A helical surface that mixes alanines and tyrosines with charged side chains sets a binder two chemical tasks: to cover nonpolar groups closely, and to compensate any polar group deprived of water. Such a site, on a DUF4385 domain-containing protein from leotiomyceta, was the target of a 116-residue nanobody.

Target sequence: MAVPPSSKASESKPEMPPLAPRMSYRIGRGEQGVLTFEPYKSALLPLWRFRTPAIARRSADDLWGRFEAYDAAGDFVGMDMARKFIQMGMTRAKRYANHAGGRKYRPGSREELPKSAAHADKAEKEEASRTFRAVWERCRAHEGYQKRKEEFLKEQKEWMKVKKEGEQDDA

Starting nanobody: EVQLVESGGGLVQAGGSLRLSCAASGSISSNNVMGWYRQAPGKQRVVVASITSSGSTSYSNSVKGRFTISRDNAKNTVYLQMNSLKPEDTAVYYCWLLDTAVNFYWGQGTQVTVSS

In silico complex, binder last:
Amino acid sequence: MAVPPSSKASESKPEMPPLAPRMSYRIGRGEQGVLTFEPYKSALLPLWRFRTPAIARRSADDLWGRFEAYDAAGDFVGMDMARKFIQMGMTRAKRYANHAGGRKYRPGSREELPKSAAHADKAEKEEASRTFRAVWERCRAHEGYQKRKEEFLKEQKEWMKVKKEGEQDDA
Amino acid sequence: EVQLVESGGGLVQAGGSLRLSCAASGSISSNNVMGWYRQAPGKQRVVVASITSSGSTSYSNSVKGRFTISRDNAKNTVYLQMNSLKPEDTAVYYCWLLDTAVNFYWGQGTQVTVSS
Repeated sequence: MAVPPSSKASESKPEMPPLAPRMSYRIGRGEQGVLTFEPYKSALLPLWRFRTPAIARRSADDLWGRFEAYDAAGDFVGMDMARKFIQMGMTRAKRYANHAGGRKYRPGSREELPKSAAHADKAEKEEASRTFRAVWERCRAHEGYQKRKEEFLKEQKEWMKVKKEGEQDDA
Repeated sequence: EVQLVESGGGLVQAGGSLRLSCAASGSISSNNVMGWYRQAPGKQRVVVASITSSGSTSYSNSVKGRFTISRDNAKNTVYLQMNSLKPEDTAVYYCWLLDTAVNFYWGQGTQVTVSS
């Protein structure tokens, strides 16, 4: 079946996004924003799991595969979103390893619960966290990631300049 | 829905060649990326090669110069020509397709075994 050419944004300026277009993406710190930025969140969240070591390995492999596919497509935002999910796997599994049931604080309080050294899940959650950490380190060291990050930031700066000019023209 | 079917795997002696094929069926946009990854038992998957619908290619360092990826856009088929095969190339090779930011597919895989 032939797919029609993708529609361009209409005659309106493309820089006013009620949707979350690629140029509005924020790298931020750590995994900030990973659960909100669409369409990437919905595409990647189903791959993100860490309940057992085997599940974590499959999840990390799947997310890494998406990271590399996004690199092949030239899609830095996809790469960075996959990295954020991988990082969240690392941090969440570590939290579960440190606290039975994954709870860091008492309900309704800022008091941190005691870390559990011997609860049944600790070794498995540590293994899951190490699995994600290894892949997270590969993402950070990835030459394509660093190159495309630099390119993305340059493109974003230019897009913001065009957006400001478009807003003035609309006046 | 997209389905990917790989073929062309088998047993070959070191130094030999194989050609893998992967046919994609279903509704696919004109802008996509296809590629191959491989996974040996107990190892992480490793991306081998990719090709965009416009023909841009990328290869992992371990296969560069030995493997060639190509595609036939009219048939939505990607090929991997594997020359100068080594025992370390032994793996299951999976075809994959990224059709948009959200549509990712992969096949059942085809076994490649390189004997010394």

All structures and outcomes described here were computed, and none was measured in an assay. Numbering runs sequentially along each chain and follows no antibody scheme.

In the starting model, the nanobody's CDR3 (Trp96, Leu98, Ala101, Val102 and Phe104) lay across target Pro39, Tyr40, Ala43, Arg66, Ala69 and Tyr70. Val33 of CDR1 covered target Ala72 and Ala73, while framework Gln44, Arg45 and Val47 reached target Arg138, Asp61, Asp62 and Glu68. Each mutant was made from, and compared with, the best design so far, termed the template.

## V102E

The V102E mutant was predicted to bind far worse than the starting design. Val102, in CDR3, had packed against target Pro39 and Ala43, and with glutamate the complex could not be modelled reliably. Neither neighbour can compensate a carboxylate, so the cost of burying a charge was a likely cause.

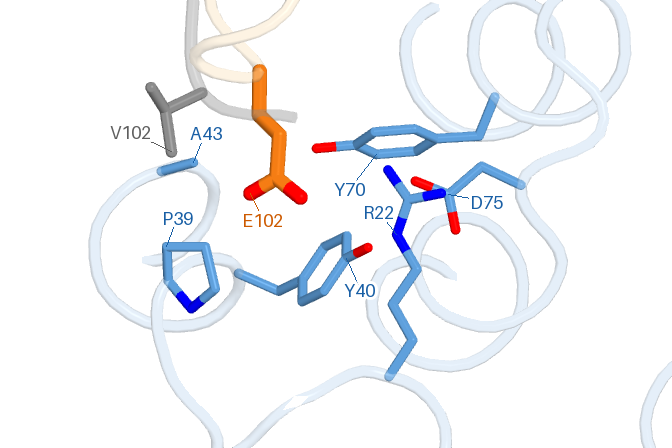
V102E superposed on the template pose near target Pro39 and Ala43, with the old side chain gray, the new one orange and target residues blue. The close-ups each come from a single predicted structure, whose polar contacts are dashed; the text counts only contacts that most of the models share.

## V33M

Introducing V33M gave a much weaker predicted binder. The CDR1 valine had rested on target Ala72 and Ala73, whereas the mutant found no dependable placement. Methionine is also nonpolar, which suggested that its extra length or flexibility suited this surface poorly.

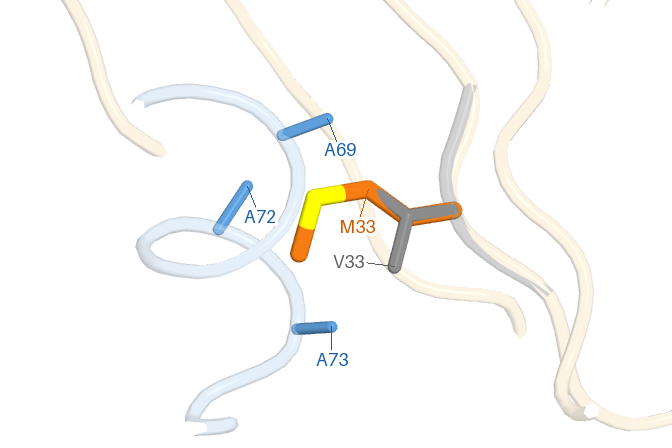
V33M superposed on the template pose beside target Ala69, Ala72 and Ala73.

## S53G

S53G made the nanobody adhere far less tightly in the prediction. Neither residue at this CDR2 position touched the target consistently, yet the binder shifted and its Gln44 lost the hydrogen bond to target Arg138. Glycine may have loosened the loop, but local contacts did not explain the result.

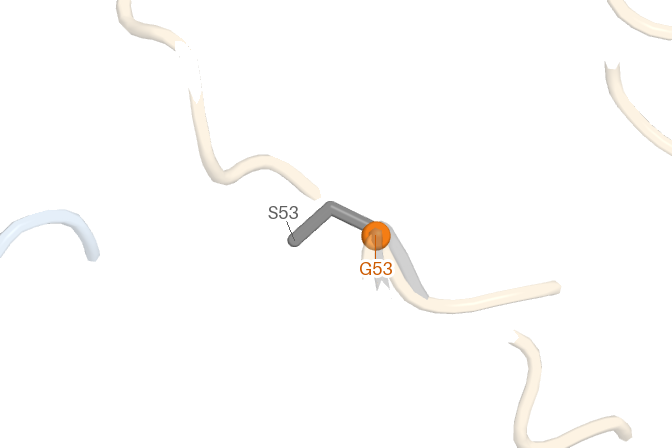
S53G, with the template superposed on the mutant pose and no target residue close enough to be drawn.

## A101P

Relative to the template, A101P was predicted to bind better. The binder moved, but proline, like alanine, packed on target Tyr40 and formed a backbone hydrogen bond with Tyr70. Since the partners were unchanged, the ring may have helped by restraining CDR3 in a suitable conformation. This mutant became the template.

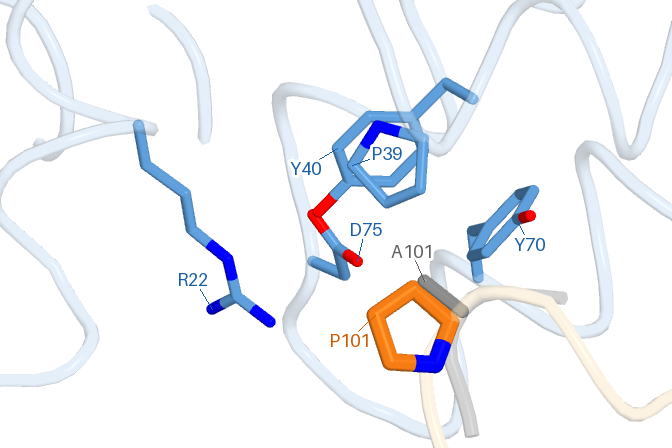
A101P near target Pro39, Tyr40 and Tyr70.

## S54T

For the S54T mutant, predicted binding was about the same. Neither serine nor threonine at this CDR2 position made lasting contact with the target, so the added methyl group presumably had little to act on. Ser54 was retained.

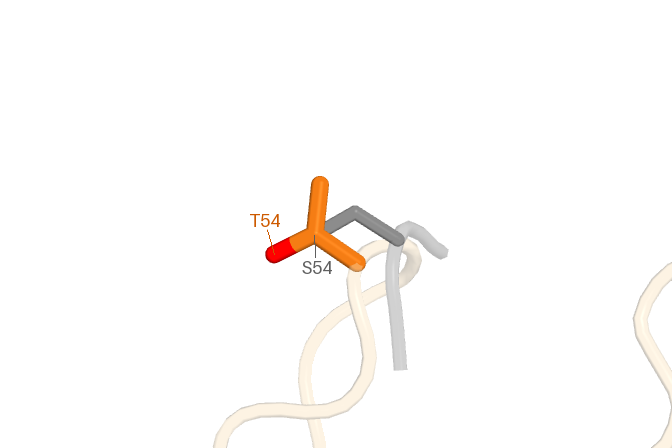
S54T, with no target residue close enough to be drawn.

## F104H

With F104H in place, the nanobody was expected to be a far weaker binder. Phe104, in CDR3, had lain against target Arg66 and Ala69, and histidine yielded no trustworthy complex. Its smaller, more polar ring was probably a poorer cover for the alanine methyl group and the arginine's hydrocarbon stem.

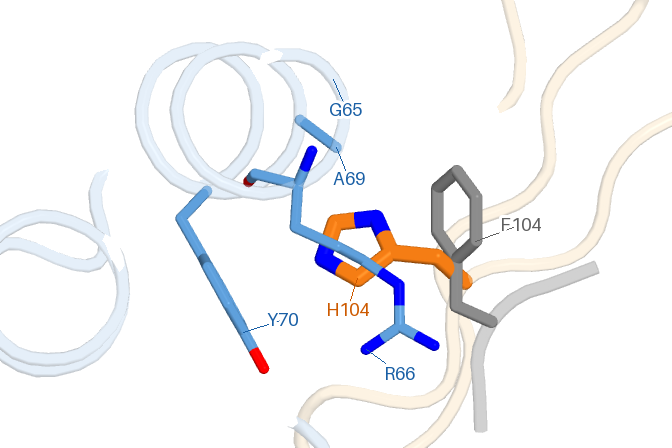
F104H superposed on the template pose beside target Arg66 and Ala69.

## S50V

S50V greatly loosened the predicted association. Ser50, in CDR2, had only grazed target Ala72, and the valine mutant could not be placed with confidence. So slight a contact did not account for the loss, although a branched side chain might have crowded its surroundings.

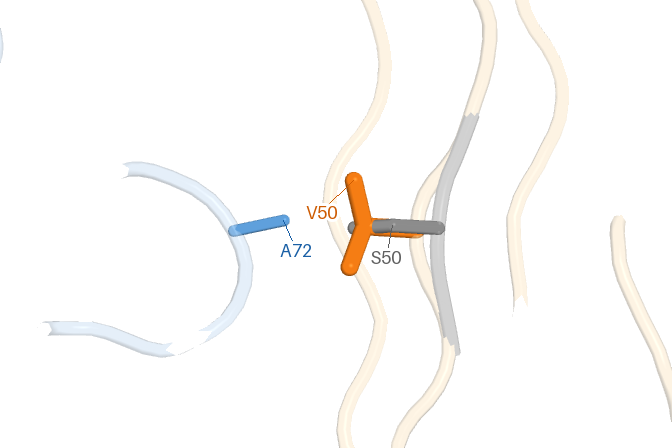
S50V superposed on the template pose near target Ala72.

## W96N/L98R/P101G/F104E

Compared with the template, W96N/L98R/P101G/F104E was computed to bind far worse. These CDR3 residues had together covered target Tyr40, Arg66, Ala69 and Tyr70, and no reliable binding mode remained. The set exchanged nonpolar packing for polar or charged groups and removed the proline's restraint, but the loss could not be assigned to any one replacement.

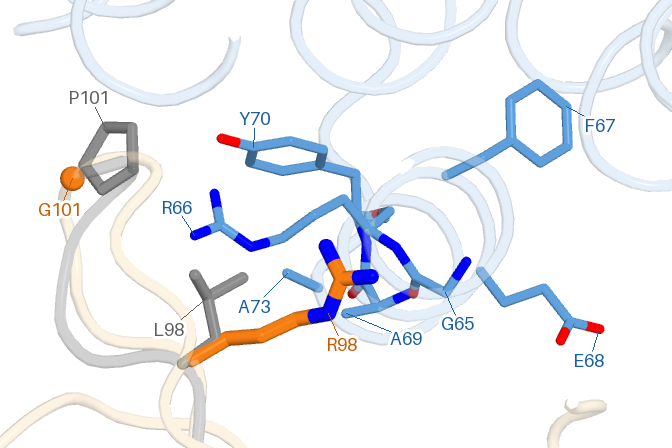
L98R and P101G superposed on the template pose near target Arg66, Ala69 and Tyr70.

## L98N

The prediction for L98N was much poorer binding. Leu98 had packed on target Ala69 and Tyr70, and asparagine left the binder without a dependable position. Because the two side chains are broadly similar in shape, the likely difficulty was a polar amide where hydrocarbon had covered a methyl group and a ring.

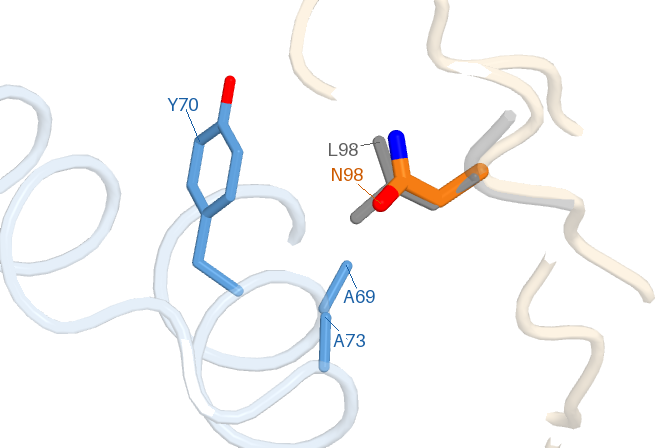
L98N superposed on the template pose beside target Ala69, Tyr70 and Ala73.

## F104I

Substituting F104I produced a far weaker binder in the model. The phenylalanine's packing on target Arg66 and Ala69 gave way to an uncertain complex. Hydrophobicity alone was evidently insufficient: isoleucine is shorter and branches next to the backbone, and may have lacked the necessary reach.

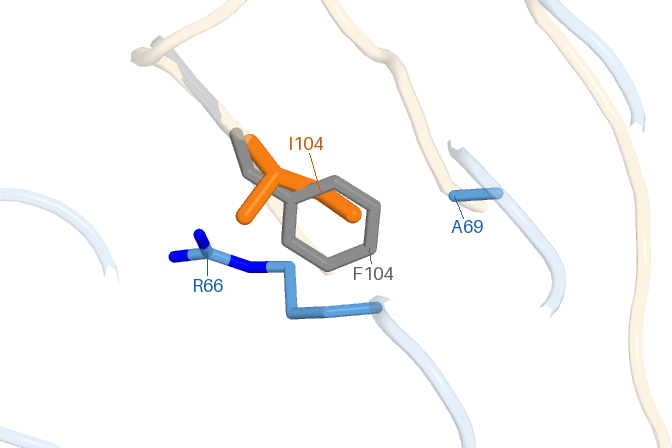
F104I superposed on the template pose beside target Arg66 and Ala69.

## V33L/W96Y/L98Y/F104L

V33L/W96Y/L98Y/F104L was predicted to make the nanobody hold the target much less tightly. The original residues had enclosed target Ala69 and its neighbours Arg66, Tyr70, Ala72 and Ala73, and the mutant gave no credible arrangement. All the new side chains could still offer nonpolar surface, which pointed to a collective mismatch of shape, without implicating one in particular.

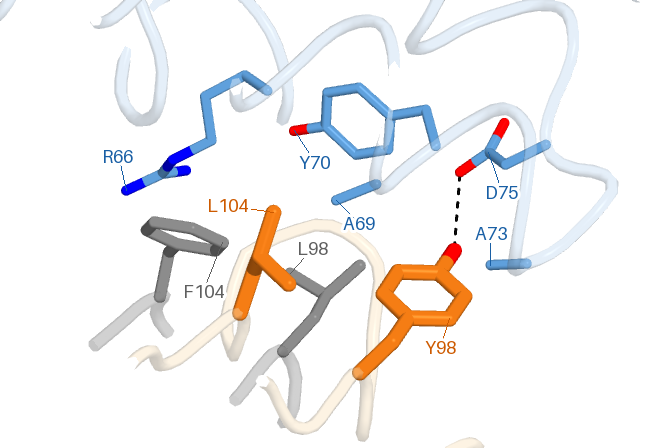
L98Y and F104L near target Arg66, Ala69 and Tyr70.

## F104Y

Against the template, F104Y was predicted to bind worse, though less severely so than the histidine and isoleucine mutants. Tyrosine still packed on target Arg66 and Ala69, but the binder shifted, bringing its Arg45 onto target Trp64 and its Glu1 near the like-charged target Glu11. The ring apparently preserved the local packing, while accommodating the hydroxyl may have required a less favourable orientation.

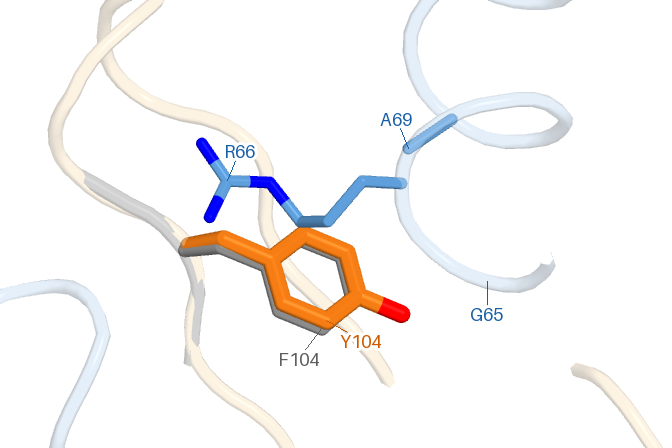
F104Y near target Gly65, Arg66 and Ala69, with the template superposed on the mutant pose.

## T100N

The T100N mutant showed improved predicted binding. Thr100, in CDR3, had made no persistent contact, whereas asparagine packed against target Asp75 and hydrogen-bonded to it. The binder also shifted, and the backbone of its Val102 gained a hydrogen bond to target Arg66. An amide donor reaching this loop aspartate plausibly helped to anchor CDR3. The new template carried A101P/T100N.

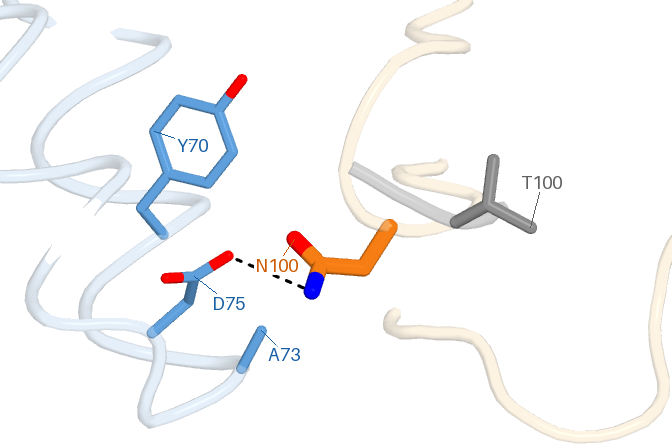
T100N beside target Tyr70, Ala73 and Asp75.

## V33Q/W96F/P101N/V102W

Introducing V33Q/W96F/P101N/V102W left a much weaker predicted binder, with no reliable placement. Amides replaced the nonpolar residues facing target Ala72, Ala73 and Tyr40, a smaller ring replaced the one on Ala69, and a bulky indole replaced the valine on Pro39 and Ala43. Any of these could have disturbed the fit.

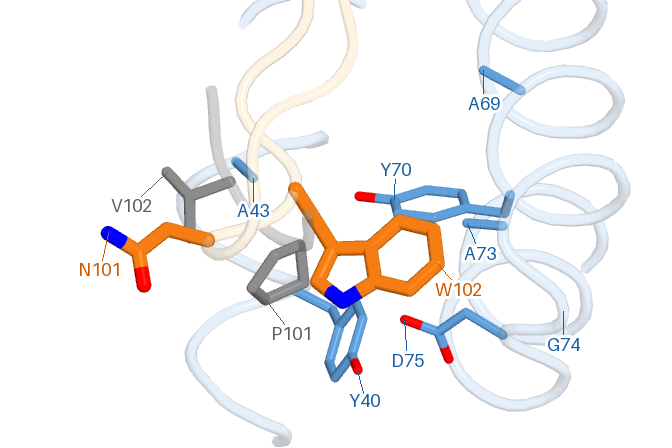
V102W and P101N superposed on the template pose near target Tyr40, Ala43 and Tyr70.

## V102L

V102L sharply reduced the predicted strength of binding. Leucine still packed on target Pro39 and Ala43, but the binder moved, the backbone hydrogen bond to target Arg66 disappeared, and binder Asn100 lost its hold on target Asp75. The longer side chain seemed to displace the loop. Together with V102E, this suggested that size mattered here as well as polarity.

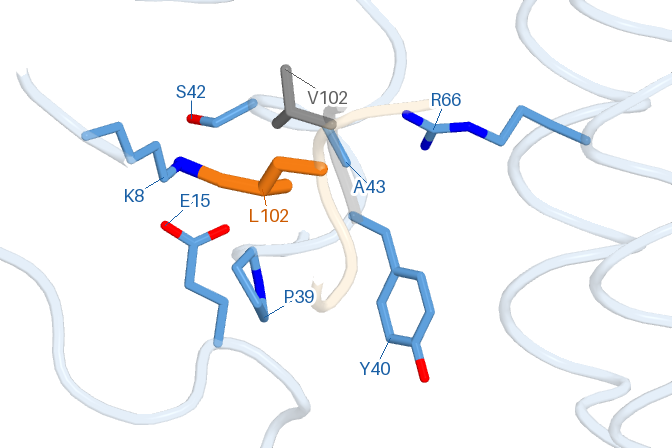
V102L near target Pro39, Ala43 and Arg66, with the template superposed on the mutant pose.

## T52R/N100W/N103S/F104M

Relative to the template, T52R/N100W/N103S/F104M was predicted to bind better. In CDR2, Thr52 had only brushed target Ala72, whereas arginine hydrogen-bonded to that residue's backbone and packed on Ala73, despite approaching the like-charged target Arg148. Trp100 kept a hydrogen bond and packing with target Asp75, and extended onto Met16 and Arg22, as befits an indole that combines a donor with a broad face. Ser103 lightly touched target Arg66, where asparagine had made no stable contact. Met104 preserved the packing on Arg66 and Ala69, perhaps because its unbranched chain had sufficient reach.

As the binder shifted, its Trp96 added target Ala72 and its Arg45 moved its salt bridge from target Asp62 to Asp61. Some framework contacts were lost, including a backbone hydrogen bond from binder Val47 to target Glu68. No replacement could be credited individually, and all four entered the template.

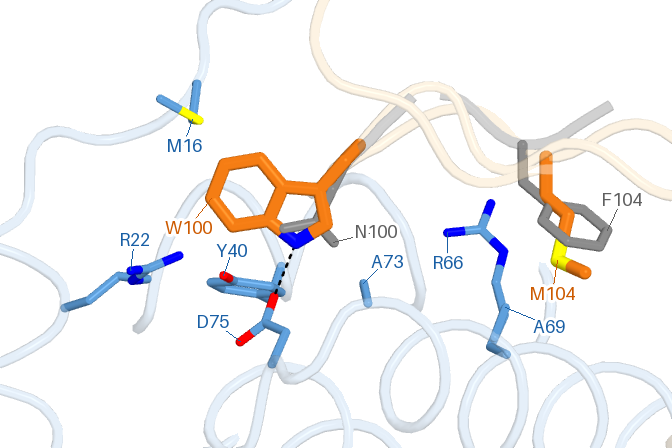
N100W and F104M near target Met16, Arg22, Arg66, Ala69 and Asp75.

## P101I

For P101I, the prediction was far weaker binding. Isoleucine kept the proline's contacts with target Tyr40 and Tyr70 and added Met16, Pro17 and Pro39. However, the binder shifted, and its Trp100 lost target Arg22 and Asp75. The broader packing apparently came at the expense of the neighbouring residue, consistent with proline serving to shape the loop.

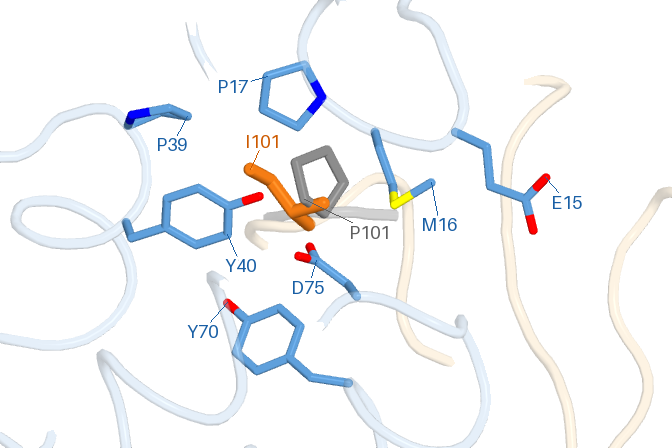
P101I among target Met16, Pro17, Pro39, Tyr40 and Tyr70.

## I28Y/S29Q/P101W/V102Q

With I28Y/S29Q/P101W/V102Q, the nanobody was expected to be a far weaker binder, and no dependable complex emerged. Ile28 and Ser29, in CDR1, had not engaged the target steadily, whereas Pro101 and Val102 had contacted target Pro39, Tyr40, Ala43, Arg66 and Tyr70. Enlarging this CDR3 pair was a plausible cause, given P101I and V102L, but was not tested apart from the CDR1 changes.

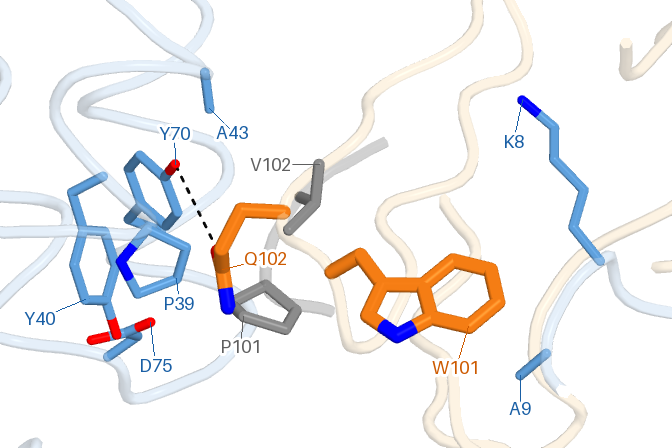
V102Q and P101W superposed on the template pose near target Pro39, Tyr40 and Ala43.

## Requirements of the site

The best design carried T52R/T100W/A101P/N103S/F104M relative to the start. It was predicted to bind far better than the starting nanobody, and its interface was modelled with confidence.

Final nanobody: EVQLVESGGGLVQAGGSLRLSCAASGSISSNNVMGWYRQAPGKQRVVVASIRSSGSTSYSNSVKGRFTISRDNAKNTVYLQMNSLKPEDTAVYYCWLLDWPVSMYWGQGTQVTVSS

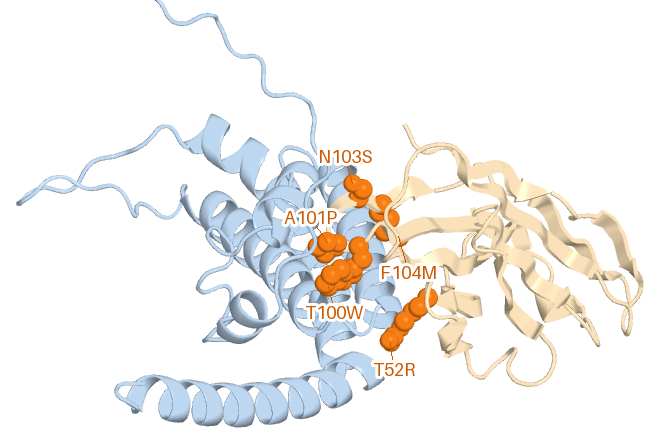
The whole final complex, with the target pale blue, the binder pale orange and side chains that differ from the start as orange spheres.

The predictions favoured closely fitted nonpolar side chains over the target's alanine-rich helix: binder Val33 on Ala72 and Ala73, with Trp96 and Leu98 around Ala69. Position 104 appeared to need a nonpolar residue long enough to cover target Arg66 and Ala69. Phenylalanine served, as did methionine in combination, whereas tyrosine, histidine and isoleucine fared worse. Against target Pro39, Tyr40 and Ala43, the compact pair Pro101 and Val102 was preferred, with backbone hydrogen bonds to Tyr70 and Arg66.

Polar contacts were accommodated around this core. The models favoured a hydrogen-bond donor at binder position 100 that could reach target Asp75, either asparagine or, in combination, tryptophan. Binder Arg52 met the backbone of target Ala72, and Gln44 and Arg45 met target Arg138 and Asp61, although none was tested alone. The predictions argued against polar or charged groups at 98 and 102, longer side chains at 33, 101 and 102, and valine at 50 or glycine at 53, even though those CDR2 positions made little or no contact with the target.